# Designing a minibinder against IscX

The site on IscX, a bacterial Fe-S assembly protein, mixes exposed hydrophobic side chains with many aspartates and glutamates, partly on helices and partly on loops. A binder has to cover the greasy surface without stranding those charges away from water. All structures and binding outcomes here are predicted, and none has been measured.

Target sequence: MTRPIPHPASRFSWDNETAIVRALEAAYPRVSRFNLTPEKLEEMIRSLPGFMNGSGPPDDDIFNRLIIQWIDLDEDDDDGRWDAGA

Starting design, 94 residues: DRESRRRRLRRYRRFFYKIFKALLKKILRKIKRRGDDELVEFIEELLEEVEEAEEEEEEEVEDEDEIERKAIRLMRKILKLLKIVIRIVIRRRR

Here is the predicted structure of the unmutated complex.
């Protein structure tokens, strides 16, 4: 008898932006971050493993903060994700 | 529903300006390491234009067409810059 192994030990929600950004990079390492809309980003976040979908985003500006943080993760990478998208 | 469309377009422009700023800052760091002073100046000017456009989005603007035209012009400049940067990266990989 096999049990499902829960991969993420922690759960997170809109109040933990660092966890969201880490999860986005882990789940979508090759997605172009430069072609997203706020609606698409929300959809991607709500689909993250461990994300708790109990409430809506706290404000409209959260997506602006999240996209900047996600883009900043690959700082100083000469061969980073520049080739992965347009 | 024209007011709803206007609010969505403004939300999208604000979101894209945040992306453009972050992108331009990353490109600027890479280009400064190469010593390309002309391209550095171009990127710094473009960054100032994006910051100005972002500030204008926080004000009520009478000429919606002018704001839209400015956004399109900025997008075209950034896409032109991306093509240049991609060619630089591709040459290093070949």
């Amino acid at each position: 008898m096999t049990r499902p192994i829960p991969h993420p030990a922690s759960r997170f929600s809109w109040d933990n932006e660092t966890a969201i950004v880490r999860a986005l990079e882990a789940a979508y390492p090759r997605v172009s971050r430069f072609n997203l809309t706020p609606e698409k980003l929300e959809e991607m976040i709500r689909s993250l493993p461990g994300f708790m979908n109990g409430s809506g985003p706290p404000d409209d500006d959260i997506f602006n903060r999240l996209i900047i943080q996600w883009i900043d993760l690959d700082e100083d990478d000469d061969d980073g994700r520049w080739d992965a998208g347009a | 529903d024209r007011e709803s469309r206007r609010r969505r377009l403004r939300r999208y422009r604000r979101f894209f300006y945040k992306i453009f700023k972050a992108l331009l800052k990353k490109i600027l760091r890479k280009i400064k390491r190469r010593g390309d002073d002309e391209l550095v100046e171009f990127i710094e000017e473009l960054l100032e234009e994006v910051e100005e456009a972002e500030e204008e989005e926080e004000e009520e603007v009478e000429d919606e067409d002018e704001i839209e035209r400015k956004a399109i012009r900025l997008m075209r400049k950034i896409l032109k810059l991306l093509k240049i940067v991609i060619r630089i990266v591709i040459r290093r990989r070949r």

The starting binder engages mainly through helix 1. Its Arg11 and Arg14 pair with target Glu39 and Asp61, its Phe15 nestles among target Leu36, Pro38, Phe63 and Ile67, and its Lys26 reaches target Ile71. All mutations are in the binder, and each mutant is made from the best design so far.

Mutant 1. Ile31→Ala is likely neutral for binding, relative to the starting design. Neither side chain at this helix 1 position keeps contact with the target, which may explain the indifference. Binder Leu79 newly touches target Phe34, but the mutation is not kept.

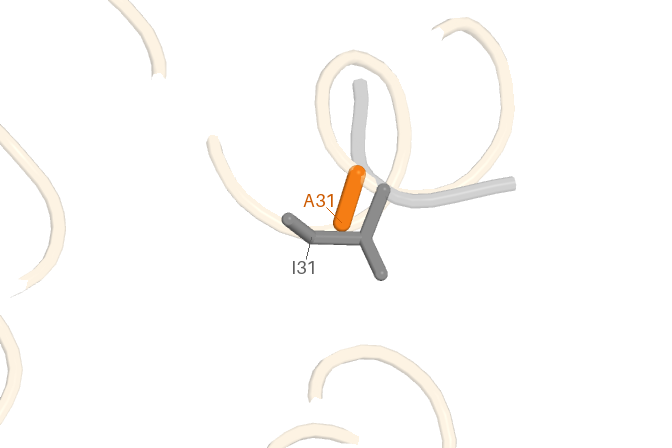
Ile31→Ala, with no target residue close enough to draw; close-ups show the old side chain gray, the new one orange and target residues blue. Each close-up shows one of several predicted models, with close polar atoms joined by dashes; the discussion ignores those that don't recur across predictions.

Mutant 2. The computed outcome for Arg11→Lys with Ile19→Val is negative for binding. The mutant cannot be placed reliably on the target. Arg11 had bridged to target Glu39, and Ile19 had touched target Phe34, Ile67 and Ile71. Lysine keeps the charge but lacks arginine's broad hydrogen-bonding head, though either mutation could be responsible.

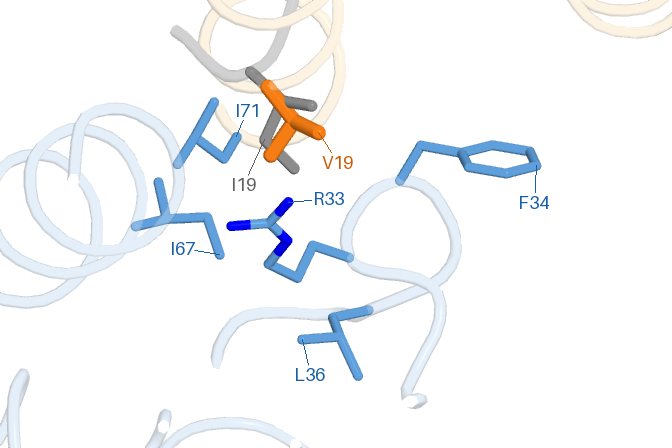
Ile19→Val with target Phe34, Ile67 and Ile71.

Mutant 3. With Lys26→Tyr and Arg29→His, the binder is predicted to end up binding far worse. No dependable binding geometry emerges. Lys26 had hydrogen-bonded to the backbone of target Ile71, while Arg29 only grazed target Glu75. Losing positive charge beside an acidic loop is a plausible cause.

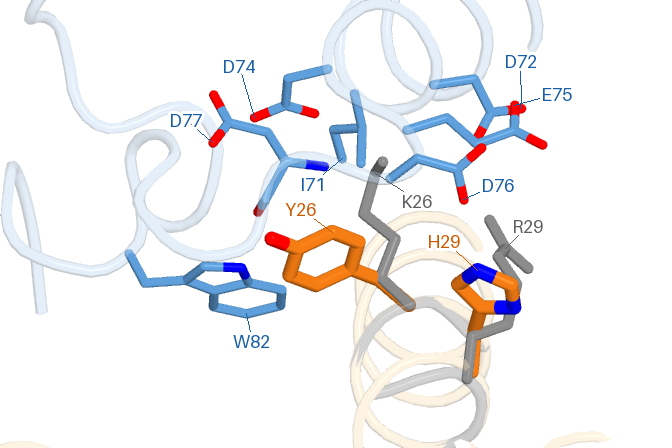
Lys26→Tyr and Arg29→His laid onto the earlier pose, with target Ile71, Asp74 and Glu75.

Mutant 4. Modelled binding strength for Ala22→Leu with Arg33→Lys is far lower than for the best design so far. The complex becomes uncertain. Ala22 had sat against target Ile71, where leucine may not fit. Binder Arg33 only brushed target Asp78, so crowding seems the likelier explanation, although it is not isolated.

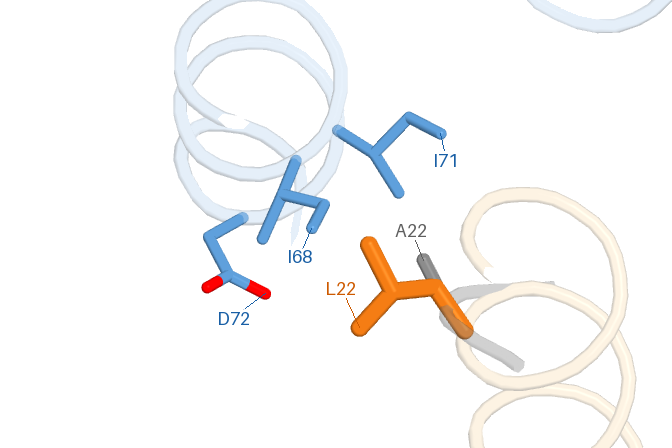
Ala22→Leu with target Ile68, Ile71 and Asp72.

Mutant 5. Lys26→Trp with Lys30→Leu is predicted to make a much poorer binder. Its placement is again unresolved. Tryptophan replaces the amine that bonded to the target backbone, and leucine replaces a lysine on the fringe of target Asp77, Asp78 and Trp82. Both put hydrophobic groups beside carboxylates, which is probably costly.

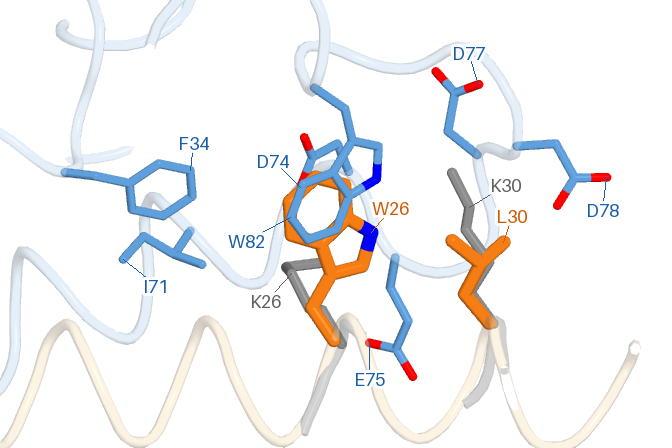
Lys26→Trp and Lys30→Leu laid onto the earlier pose, with target Ile71, Asp77, Asp78 and Trp82.

Mutant 6. The Phe16→Asp, Arg29→Asp mutant is expected to bind worse. It has no well-defined position on the target. The original residues made only glancing contact, with target Leu36 and Glu75 respectively, so repulsion between the new carboxylates and the acidic target may matter more than lost contacts.

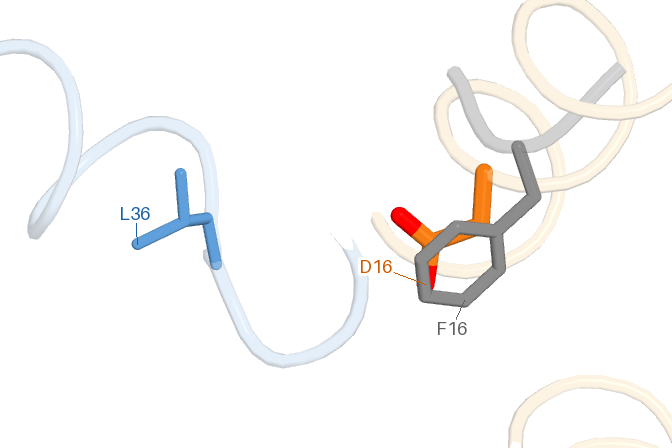
Phe16→Asp with target Leu36.

Mutant 7. Ile86→Lys is likely beneficial for binding, and is carried forward. Isoleucine at this helix 3 position had no lasting target contact, whereas lysine lies against target Asp83. No salt bridge appears, but added positive charge plausibly suits this acidic tail. The gain comes despite binder Lys26 approaching the like charge of target Arg33.

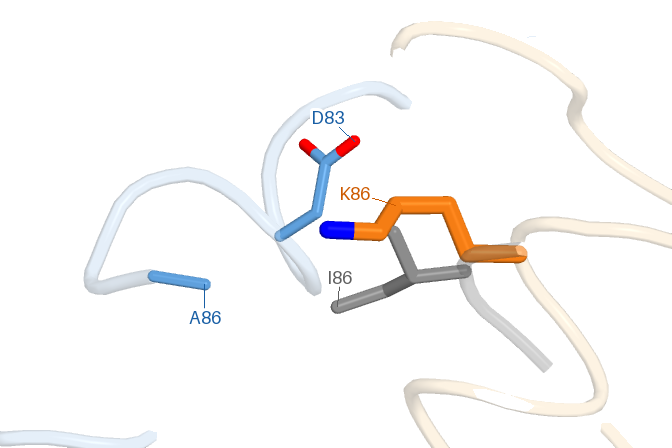
Ile86→Lys with target Asp83 and Ala86.

Mutant 8. Phe15→His with Phe16→Tyr computes as strongly negative for binding. No trustworthy complex forms. Phe15 had filled the patch formed by target Leu36, Pro38, Leu41, Phe63 and Ile67, while Phe16 merely skirted target Leu36. A smaller, polar ring in that patch is the main suspect, though both positions changed.

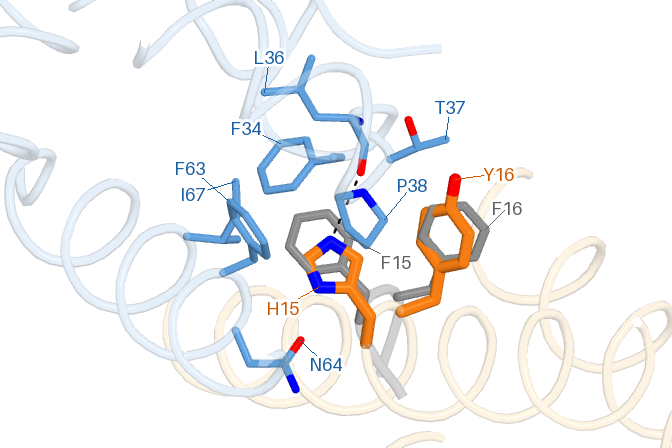
Phe15→His and Phe16→Tyr with target Leu36, Pro38, Phe63 and Ile67.

Mutant 9. As for Arg11→Tyr, the binder ends up binding worse in the prediction. Tyrosine still rests on target Pro38 but loses arginine's salt bridges to target Glu39 and Asp60. Binder Phe15 also slips off target Leu36 and Leu41, and new contacts elsewhere do not compensate. This single mutation suggests that a ring cannot replace the charge pairing.

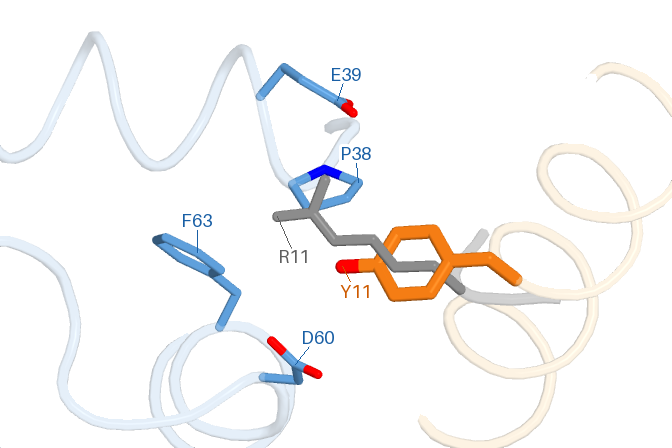
Arg11→Tyr with target Pro38, Glu39 and Asp60.

Mutant 10. Predicted binding strength for Tyr12→Arg with Leu79→Lys is higher than for the best design so far, and both are kept. At position 12, a hydrogen bond to target Glu39 becomes a salt bridge. On helix 3, Lys79 retains leucine's contact with target Phe34, presumably through its aliphatic stem. Either added charge could contribute.

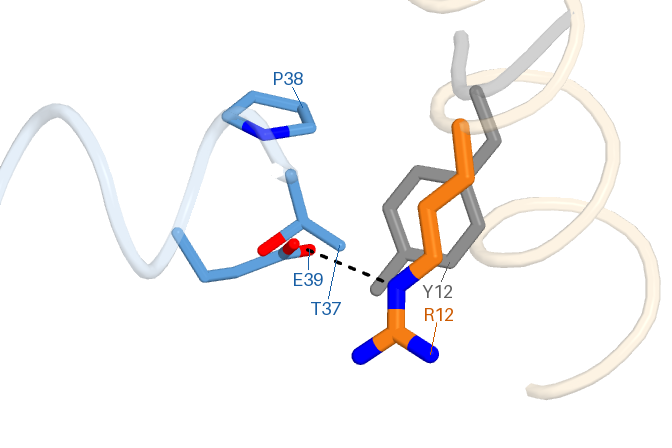
Tyr12→Arg with target Thr37, Pro38 and Glu39.

Mutant 11. Ile27→Val with Lys30→Ala is predicted to leave binding about unchanged, and is not kept. Both smaller side chains still touch target Trp82, as their predecessors did, suggesting that neither needs its full length. Binder Lys26 trades contact with target Glu75 for Asp74.

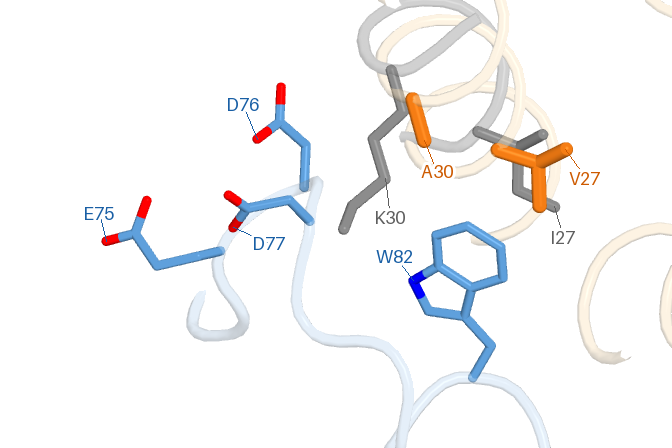
Lys30→Ala and Ile27→Val with target Asp77 and Trp82.

Mutant 12. The Ile19→Ser, Met75→Lys mutant binds better in the model, and both mutations stay. Serine keeps contact with target Ile67 but gives up Phe34 and Ile71. On helix 3, Lys75 holds methionine's contact with target Phe34 and adds a hydrogen bond to target Asn35. That bond may outweigh the lost packing. Evidently position 19 need not be large and hydrophobic in this setting.

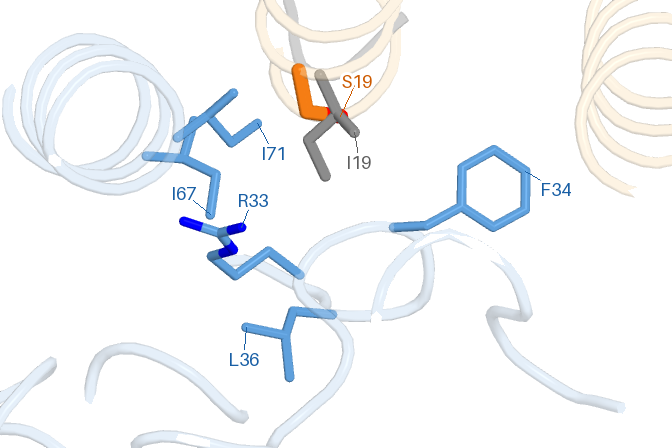
Ile19→Ser with target Phe34, Ile67 and Ile71.

Mutant 13. Lys18→Arg with Arg29→Ala is likely detrimental to binding. Arg18 touches target Asn64 and Ile68 just as lysine did, and Ala29 gives up a faint contact with target Glu75. The contacts explain little, though reduced positive charge would fit the other losses involving position 29.

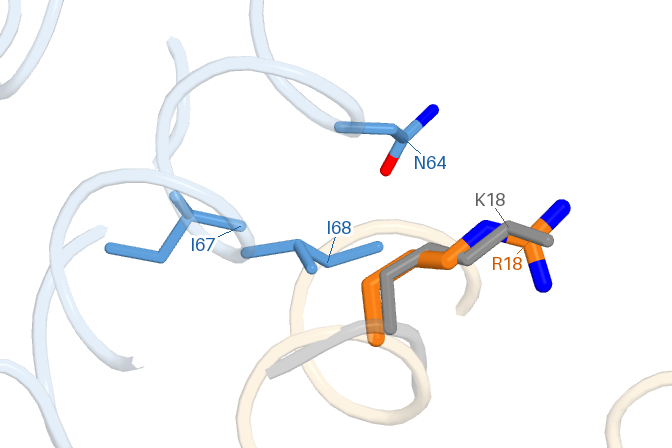
Lys18→Arg with target Asn64, Ile67 and Ile68.

Mutant 14. The computed outcome for Lys26→Ser with Ile78→Phe is strongly negative for binding. Lys26 had bonded to the backbone of target Ile71 and Asp74 and paired with target Asp77. Serine reaches none of them. Phe78 keeps isoleucine's contact with target Phe34, but the binder shifts. The lost lysine is the likelier cause, though the bulkier ring may contribute.

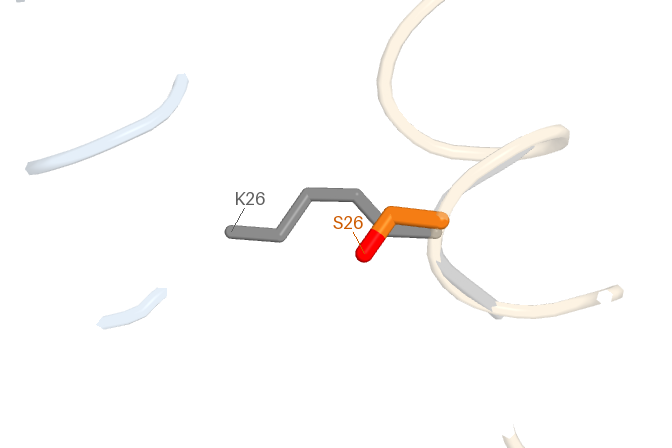
Lys26→Ser, with the old binder laid onto the new pose and no target residue close enough to draw.

Mutant 15. With Arg11→Tyr and Ile27→Tyr, the binder is expected to end up binding far worse. Tyr11 again forfeits the salt bridges to target Glu39 and Asp60. Tyr27 leaves target Trp82 and hydrogen-bonds to target Asp72 as the binder moves, and binder Arg14 loses target Asp61. The drop exceeds that in mutant 9, hinting that bulk at 27 adds to the damage.

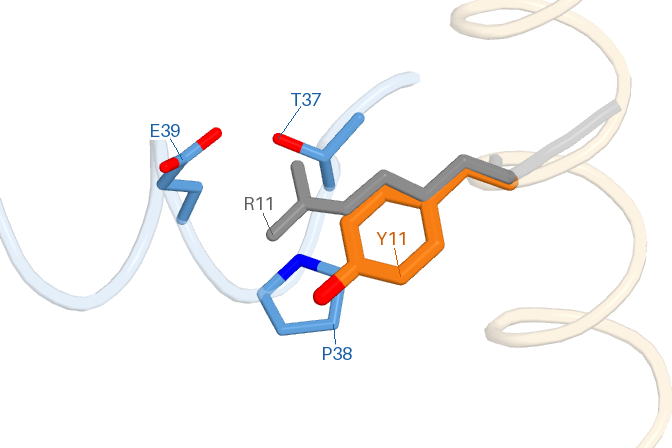
Arg11→Tyr with target Thr37, Pro38 and Glu39, the old binder laid onto the new pose.

Mutant 16. Binding strength for Phe20→Ala with Ile27→Gly is predicted to exceed that of the best design so far, and both are kept. Ala20 releases target Phe34, and Gly27 scarcely meets target Trp82. Binder Phe16 and Lys26 respectively take up those rings, while binder Val89 reaches target Asp77. Removing bulk may let neighboring residues settle more favorably, even though glycine usually destabilizes a helix.

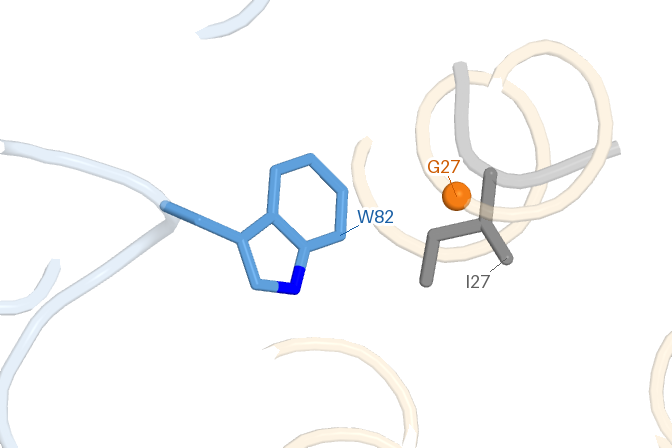
Ile27→Gly with target Trp82.

Mutant 17. Lys26→Asn with Lys86→Trp is predicted to leave a far poorer binder. Asparagine loses lysine's backbone hydrogen bonds and its salt bridge to target Asp74. Trp86 gives up lysine's contact with target Trp82 and only skims target Asp79 and Gly80. Two positive charges disappear beside the acidic tail, and their effects cannot be separated.

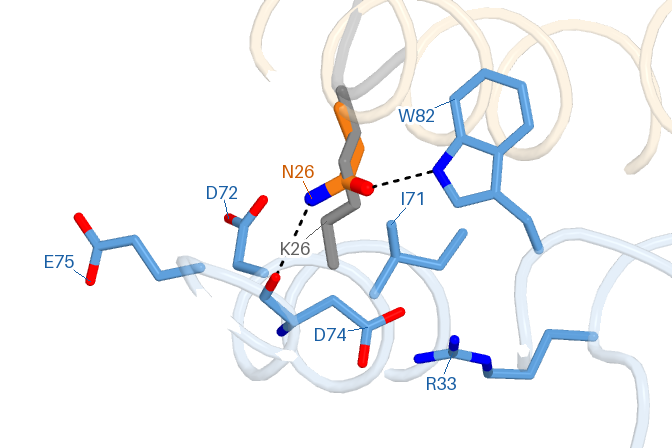
Lys26→Asn with target Ile71, Asp74, Glu75 and Trp82.

The best design overall is mutant 16, which carries Tyr12→Arg, Ile19→Ser, Phe20→Ala, Ile27→Gly, Met75→Lys, Leu79→Lys and Ile86→Lys. It is predicted to bind far better than the starting design, with a confidently modelled interface.

Final design: DRESRRRRLRRRRRFFYKSAKALLKKGLRKIKRRGDDELVEFIEELLEEVEEAEEEEEEEVEDEDEIERKAIRLKRKIKKLLKIVKRIVIRRRR

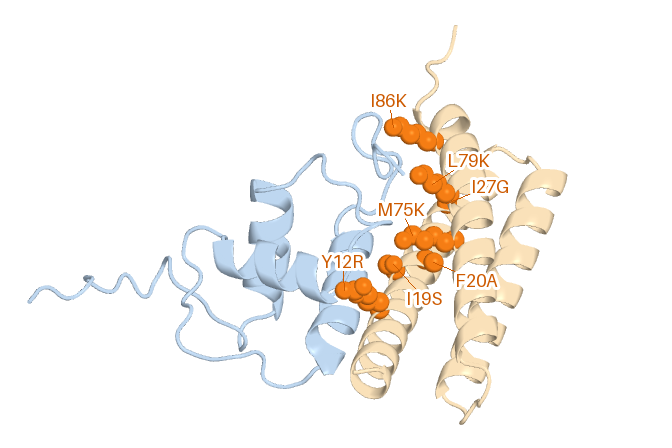
The final complex, with the target pale blue, the binder pale orange and side chains that differ from the start as orange spheres.

The predictions favor a hydrophobic center bordered by long, positively charged side chains. On binder helix 1, Phe15 covers the patch around target Leu36, Phe63 and Ile67, while arginines at 11, 12 and 14 pair with target Glu39, Asp60 and Asp61. Lys26 supplies the reach and the amine to engage the backbone of target Ile71 and Asp74. Every replacement there fares far worse, although each comes with a second mutation.

On binder helix 3, lysines at 75, 79 and 86 lie against target Phe34 or Trp82 while adding charge that suits this acidic protein. Small residues at binder positions 19, 20, 22 and 27 appear to leave useful room. Of the retained mutations, only Ile86→Lys is tested alone.

The clearest thing to avoid is trading the charge at binder position 11 for a ring. On the weaker evidence of paired mutations, the predictions also disfavor replacing Lys26, a polar ring at 15, added bulk at 22 or 27, loss of Arg29 and new carboxylates facing the target.